Side-chain choices in a minibinder against a Nostoc pentapeptide repeat protein

The surface that the binder covers on this pentapeptide repeat-containing protein from Nostoc is made mostly of neighbouring loops. They present an exposed tryptophan among glycines, alanines, threonines and several acidic side chains. The binder, a 92-residue helical protein, lays its second and third helices across them.

The target sequence, which may be one domain of the full protein, is: MDAEELLRRYAAGERDFTRVDLEGSNLSGSNLSGSNLSRAQLAWVNLGGADLTGADLTGADLTGADLTGSDLTGADLTGADLTGADLTGNLMDNTLYCNTTLPDGAIIVEATYFD

The starting binder is: SGETADEIFERMLGIMKELDKLMDEKSKEKSPEKGQEIWEQILGNMSAFRTNYNMFNDVVEKEGLAEEPKVKEQIGIIIKFQRKVRRFVKQQ

The two are predicted to dock like this:
């Protein structure tokens, strides 16, 4: 599935995108609120300015992803890998981190909600 | 602006070579302190690579270049390298 097809399905009401492979895709500015993206391959994806509010990103690979200015309010990043990702300018209220690898490679082991 | 997709790709090739070098050095380094210094350089070059990849895609899209054989080849090289870096990161 490519980014264009994903967004068409989302517009049609689909929310289950578990294990989707979108590595390197351009999803900048997209609306993916409430999506199930658990275990998705999102390395090097451009999600800059995207709406990811309430998204399930558990176990997602976001290595090197651009998340600049994205809205992660209420998202679940349990088990996600953000190594090398850019979170500059994010909204992160009630974003869950548990066993989450941060951009610098550090791992948050215990459940932590940011702001 | 005026920077072409080819010019951006050439800069990306330079970043790829630096990342290859740094990943190899990281794999061989036994000192925790020096390993951390190399790791920080890897993270910095990943940031530069991501920025240039986004710029490349923007130019390709705006100028309608996606179907050109040269651009398809360049994208293939980028994707292969992105996977290489991802695999390296997973091993750390």
């Amino acid at each position: 599935m490519d980014a264009e097809e994903l967004l068409r399905r989302y517009a049609a009401g689909e929310r289950d995108f578990t294990r989707v492979d979108l590595e390197g895709s351009n999803l900048s500015g997209s609306n993916l609120s409430g999506s199930n993206l658990s275990r998705a391959q999102l390395a090097w994806v451009n999600l800059g300015g995207a709406d990811l509010t309430g998204a399930d990103l558990t176990g997602a690979d976001l290595t090197g992803a651009d998340l600049t200015g994205s809205d992660l309010t209420g998202a679940d990043l349990t088990g996600a890998d953000l190594t090398g990702a850019d979170l500059t300018g994010n909204l992160m209220d009630n974003t869950l981190y548990c066993n989450t690898t941060l951009p610098d490679g550090a791992i948050i082991v215990e459940a932590t909600y940011f702001d | 602006s005026g920077e072409t997709a080819d010019e951006i790709f050439e800069r990306m090739l330079g970043i790829m070579k630096e990342l290859d070098k740094l990943m190899d050095e990281k794999s061989k380094e036994k000192s925790p302190e020096k390993g951390q210094e190399i790791w920080e350089q890897i993270l910095g070059n990943m940031s530069a690579f991501r920025t240039n990849y986004n710029m490349f895609n923007d130019v390709v899209e705006k100028e309608g270049l996606a179907e050109e054989p040269k651009v398809k080849e360049q994208i293939g090289i980028i994707i292969k390298f992105q996977r290489k870096v991802r695999r390296f990161v997973k091993q750390q």

Every structure and effect described here is a computed prediction, and no binding has been measured. Each variant is compared with the baseline, the best design up to that point, and its substitutions are carried forward only if it improves on that design.

The first variant combines D58T, at a binder position with no steady target contact, and V89L, where valine rests against target T63 and T83. The pair is predicted to be severely damaging. L89 touches only T83, and binder Y53 and N54 lose contact with target G24 and N46, respectively. The binder may have shifted, but neither substitution can be singled out.

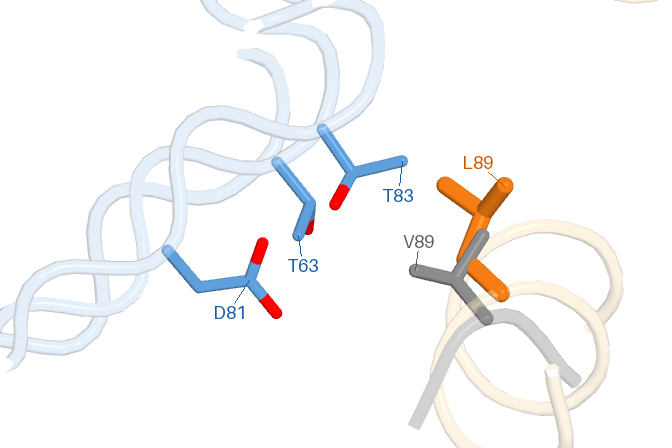
V89L beside target T63, D81 and T83, with the old side chain gray, the new one orange and target residues blue. The close-ups each come from a single predicted structure, whose polar contacts are dashed; the text counts only contacts that most of the models share.

Binder L43 lies against target D104, and V85 against the exposed tryptophan, target W44. Combining L43I with V85A is predicted to be highly damaging, and the binder can no longer be placed reliably. Alanine offers the indole ring less surface and isoleucine branches closer to the backbone, so either could spoil the fit.

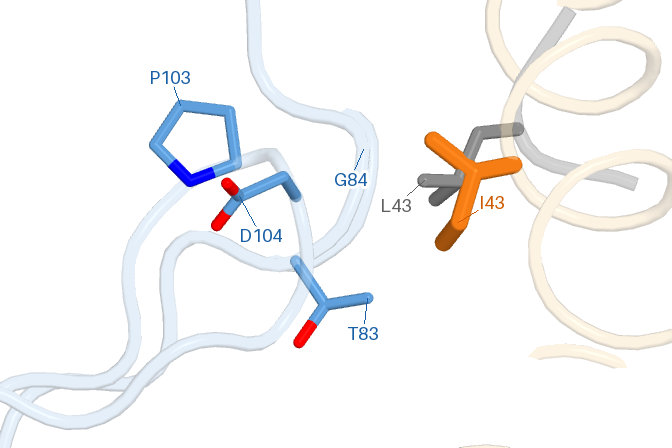
L43I with target T83, G84, P103 and D104.

Another variant pairs L43K, again beside target D104, with K90Y, where lysine forms salt bridges to target D61 and D81. The prediction is of severe damage, with no dependable binding arrangement. Losing the salt bridges is a plausible cause, although L43K may contribute.

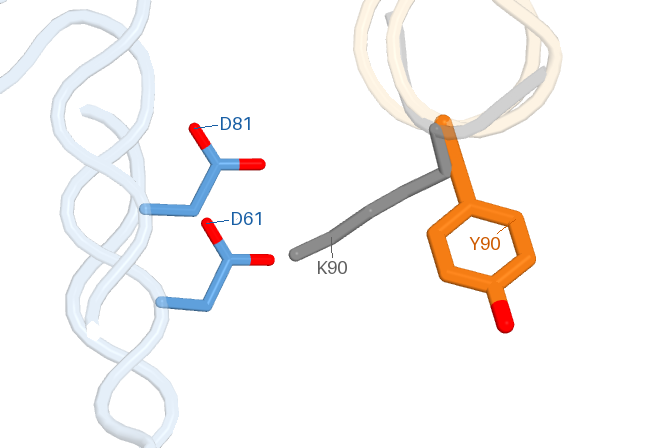
K90Y overlaid on the baseline pose, with target D61 and D81.

I79K replaces a third-helix isoleucine that makes no steady target contact. It is predicted to be advantageous, and the variant becomes the baseline. K79 only grazes target E23, so the benefit may come from positive charge near an acidic surface.

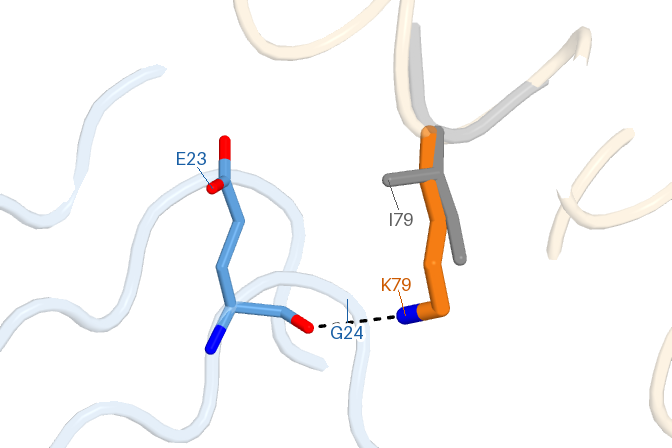
I79K near target E23 and G24.

Binder M46 lies against target W44. M46Q is predicted to be very damaging, leaving the binder's position uncertain. Glutamine is about as long as methionine, which suggests that the trouble is its polar amide at a nonpolar contact.

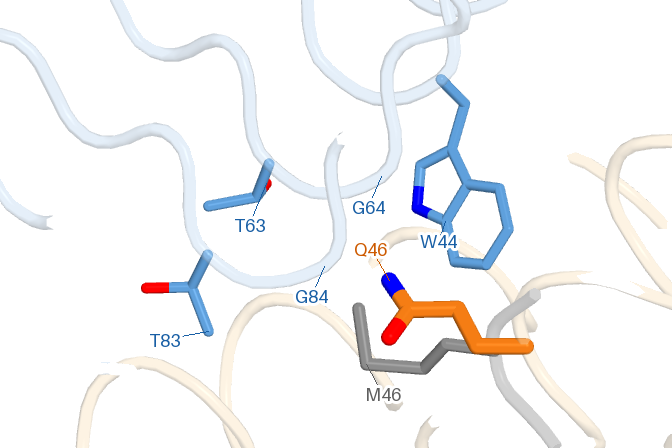
M46Q with target W44, T63, G64, T83 and G84.

V85Q alters the valine that meets target W44 from the third helix. Severe damage is predicted, and no convincing complex emerges. The indole probably needs a nonpolar neighbour here too, though glutamine's extra length could also matter.

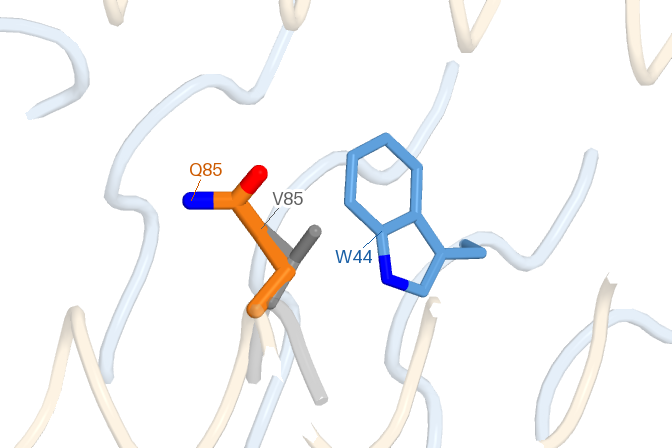
V85Q beside target W44.

F49L and R50Y are tried together. Binder F49 contacts target W44, while R50 lies along target W44, A65, D66 and D86, hydrogen-bonds to the G84 backbone and forms a salt bridge with D86. The combination is predicted to be strongly damaging and yields no reliable placement. It removes both a ring beside the indole and a charge facing aspartates, and their shares cannot be separated.

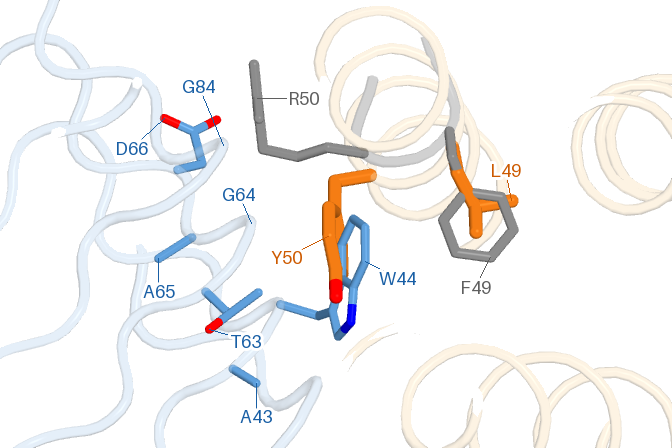
R50Y and F49L overlaid on the baseline pose, with target A43, W44, T63, G64, A65, D66 and G84.

Y53F removes the hydroxyl from a tyrosine that covers target G24 and hydrogen-bonds to its backbone. This is predicted to be tolerated, with no gain, so tyrosine stays. F53 still covers the glycine, suggesting that the ring matters more than the hydrogen bond.

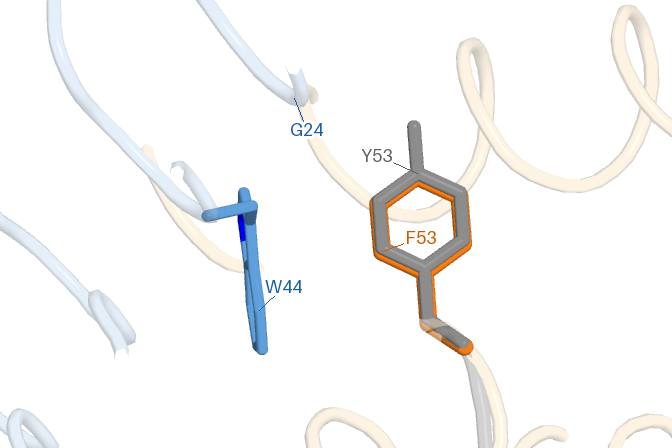
Y53F with target G24 and W44.

K90Y is now made alone, replacing the lysine that pairs with target D61 and D81. It is predicted to be damaging. Y90 finds no lasting partner, probably because a neutral ring cannot stand in for a positive charge between carboxylates.

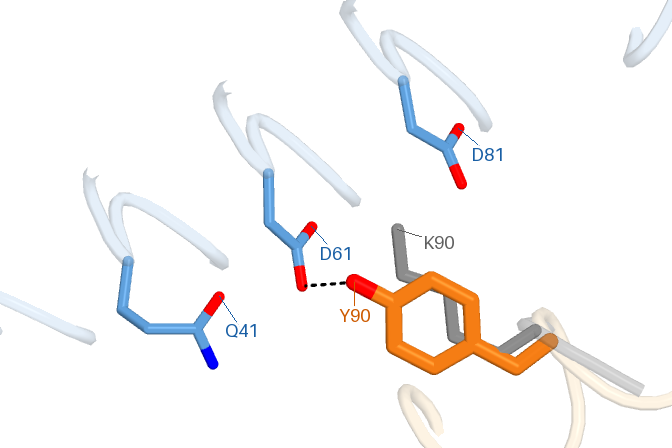
K90Y with target Q41, D61 and D81.

Binder Q82 touches target W44 and shares a hydrogen bond with it that involves the backbone. Q82S is predicted to be advantageous and joins K79 in the baseline. Serine hydrogen-bonds to both target E23 and W44, and binder Y53 gains contact with the same residues, which may explain the improvement. Meanwhile, binder R50 switches its salt bridge from target D86 to D66, and L43 leaves target D104.

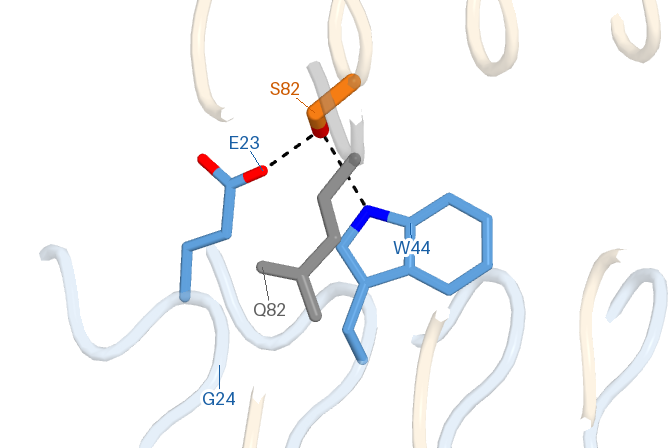
Q82S with target E23, G24 and W44.

Binder W39 rests on target T83 and hydrogen-bonds to the D104 backbone, whereas D58 now just brushes target N26. W39A with D58S is predicted to be highly damaging. S58 gains a hydrogen bond to N26, but A39 loses hold of the target, and binder E61 comes near the like-charged target D2. Removal of the large ring is a likely cause, though it is not tested alone.

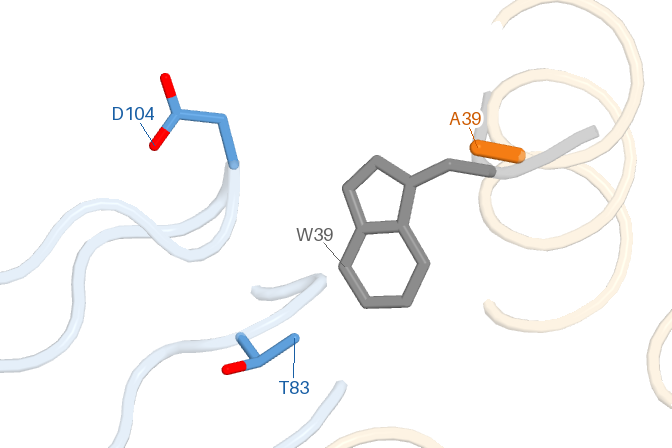
W39A with target T83 and D104.

S82F exchanges the serine bonded to target E23 and W44 for an aromatic residue. The prediction is that it is tolerated, and the baseline is unchanged. F82 spreads over target E23, G24 and W44, while binder R50 returns to target D86. Broader packing appears to offset the lost hydrogen bonds.

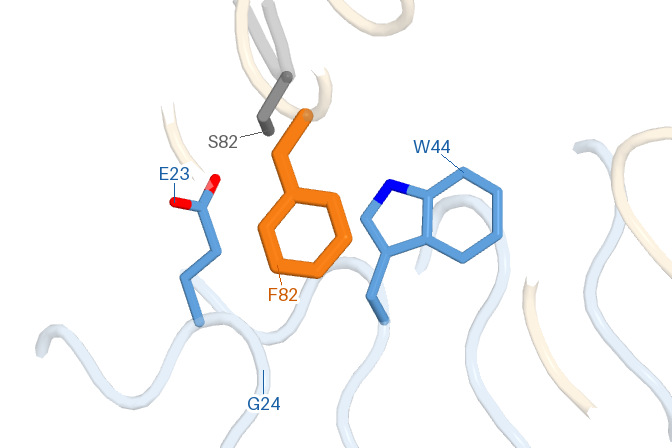
S82F with target E23, G24 and W44.

In this baseline, binder N54 hydrogen-bonds to the backbone of target G24 and W44, and R86 touches target A43 and T63 while forming a salt bridge with D61. Together, N54D and R86N are predicted to be severely damaging. D54 sits close to the like-charged target D66, and N86 hydrogen-bonds to W44 but cannot keep the salt bridge. Both substitutions make the binder more negative, which probably suits this acidic surface poorly.

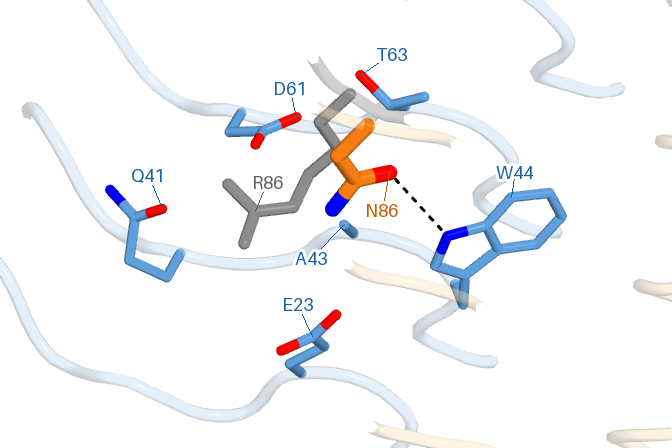
R86N with target E23, Q41, A43, W44, D61 and T63.

D58N, at the faint contact with target N26, is combined with S82Q, which puts glutamine back in place of the serine bonded to target E23 and W44. This variant is predicted to be damaging. N58 makes no steady contact and Q82 lacks the bond to E23. That fits the earlier preference for serine over glutamine, although D58N may play a part.

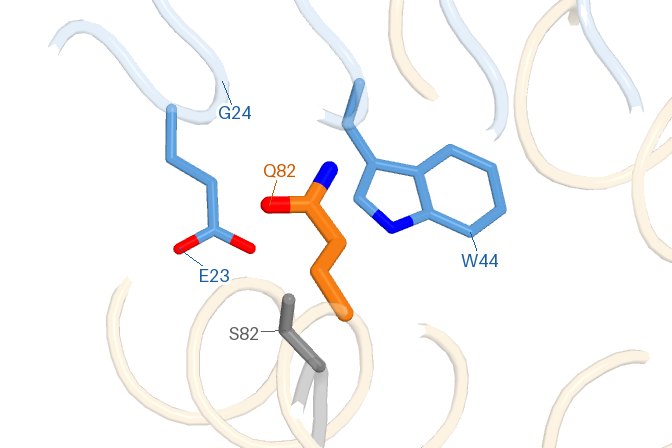
S82Q with target E23, G24 and W44.

S82M places a flexible, nonpolar side chain at the same site beside target E23 and W44. It is predicted to be tolerated, and serine is retained. M82 lies against target G24 and W44, so, like phenylalanine, it seems to make up in packing what it loses in polar bonding.

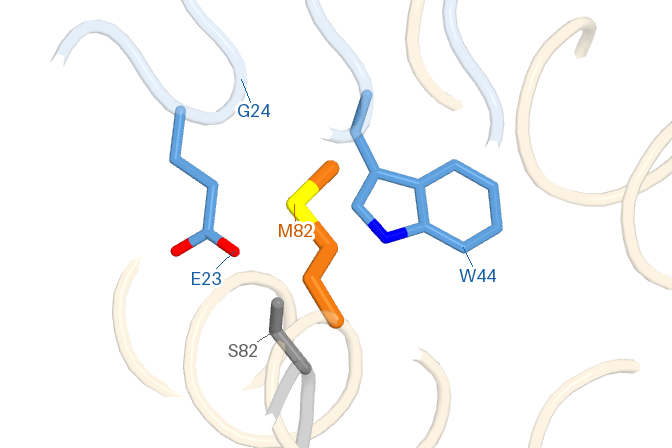
S82M with target E23, G24 and W44.

Binder Y53 now contacts target E23, G24 and W44. For Y53H, the predicted effect is damaging. Histidine only skims G24 and W44. Since phenylalanine was tolerated earlier, the smaller, more polar ring probably covers this patch less well.

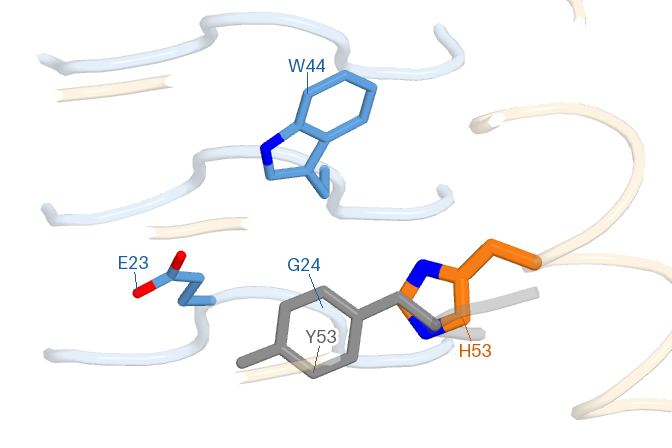
Y53H with target E23, G24 and W44.

F49W enlarges a binder ring that contacts target W44. It is predicted to be damaging. W49 keeps the contact, but binder Y53 loses target E23 and N54 loses its bond to the target G24 backbone. The extra bulk may displace its neighbours, although the contacts do not settle the cause.

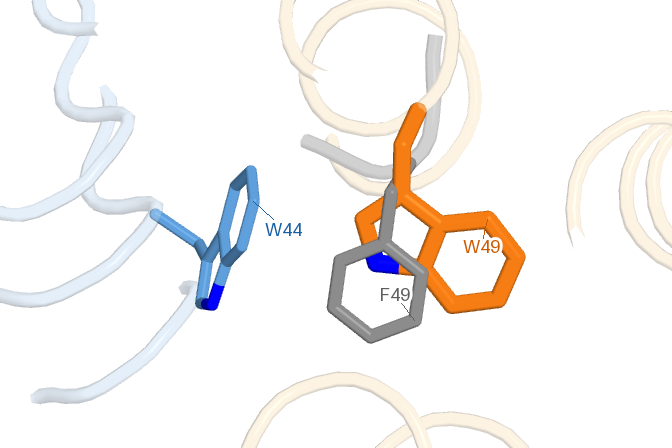
F49W beside target W44.

S82F, at the serine bonded to target E23 and W44, is now paired with V89L, where valine touches target T83. The pair is predicted to be advantageous and becomes the baseline. F82 covers target E23, G24 and W44, and L89 reaches both T63 and T83. Because S82F alone made no clear difference, leucine's longer reach probably supplies the gain in this setting. V89L also appeared in a severely damaging variant with D58T, so its value may depend on the rest of the sequence.

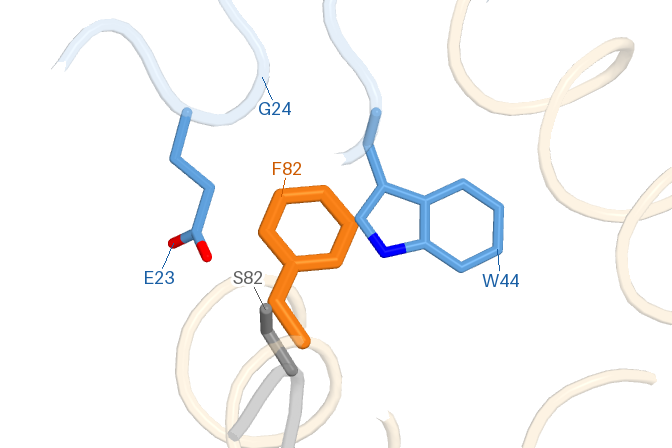
S82F, from the variant with V89L, beside target E23, G24 and W44.

This design is the best overall. It differs from the start by I79K, Q82F and V89L, and is predicted to be far better, with a confidently modelled interface in which K79 hydrogen-bonds to the target E23 backbone.

Its sequence is: SGETADEIFERMLGIMKELDKLMDEKSKEKSPEKGQEIWEQILGNMSAFRTNYNMFNDVVEKEGLAEEPKVKEQIGIIKKFFRKVRRFLKQQ

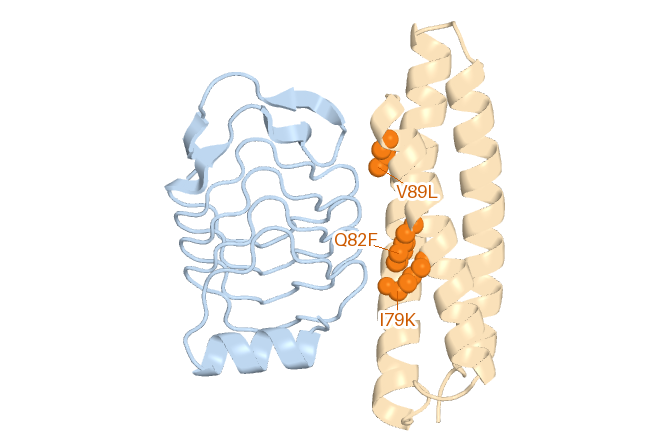
The final complex, with the target pale blue, the binder pale orange and side chains that differ from the start as orange spheres.

The predictions favor a binder that surrounds target W44 with nonpolar side chains: methionine at binder position 46, phenylalanine at 49 and valine at 85, although V85 is not a steady contact in the final model. Position 53 suits tyrosine or phenylalanine over target G24. Position 82 accepts serine, methionine or phenylalanine, with the best result from phenylalanine together with leucine at 89, against target T63 and T83. Binder W39 and L43 hold the edge near target D104, but were changed only in pairs.

Around this core, the predictions favor positive charge facing the target's acidic residues, from binder K79, R50 and R86, though neither arginine was changed alone. K90 is also preferred to tyrosine, even if its salt bridges are absent from the final model. The choices to avoid are glutamine at 46 or 85, histidine at 53, tryptophan at 49 and, more tentatively, a small residue at 39 or an acid at 54, near target D66.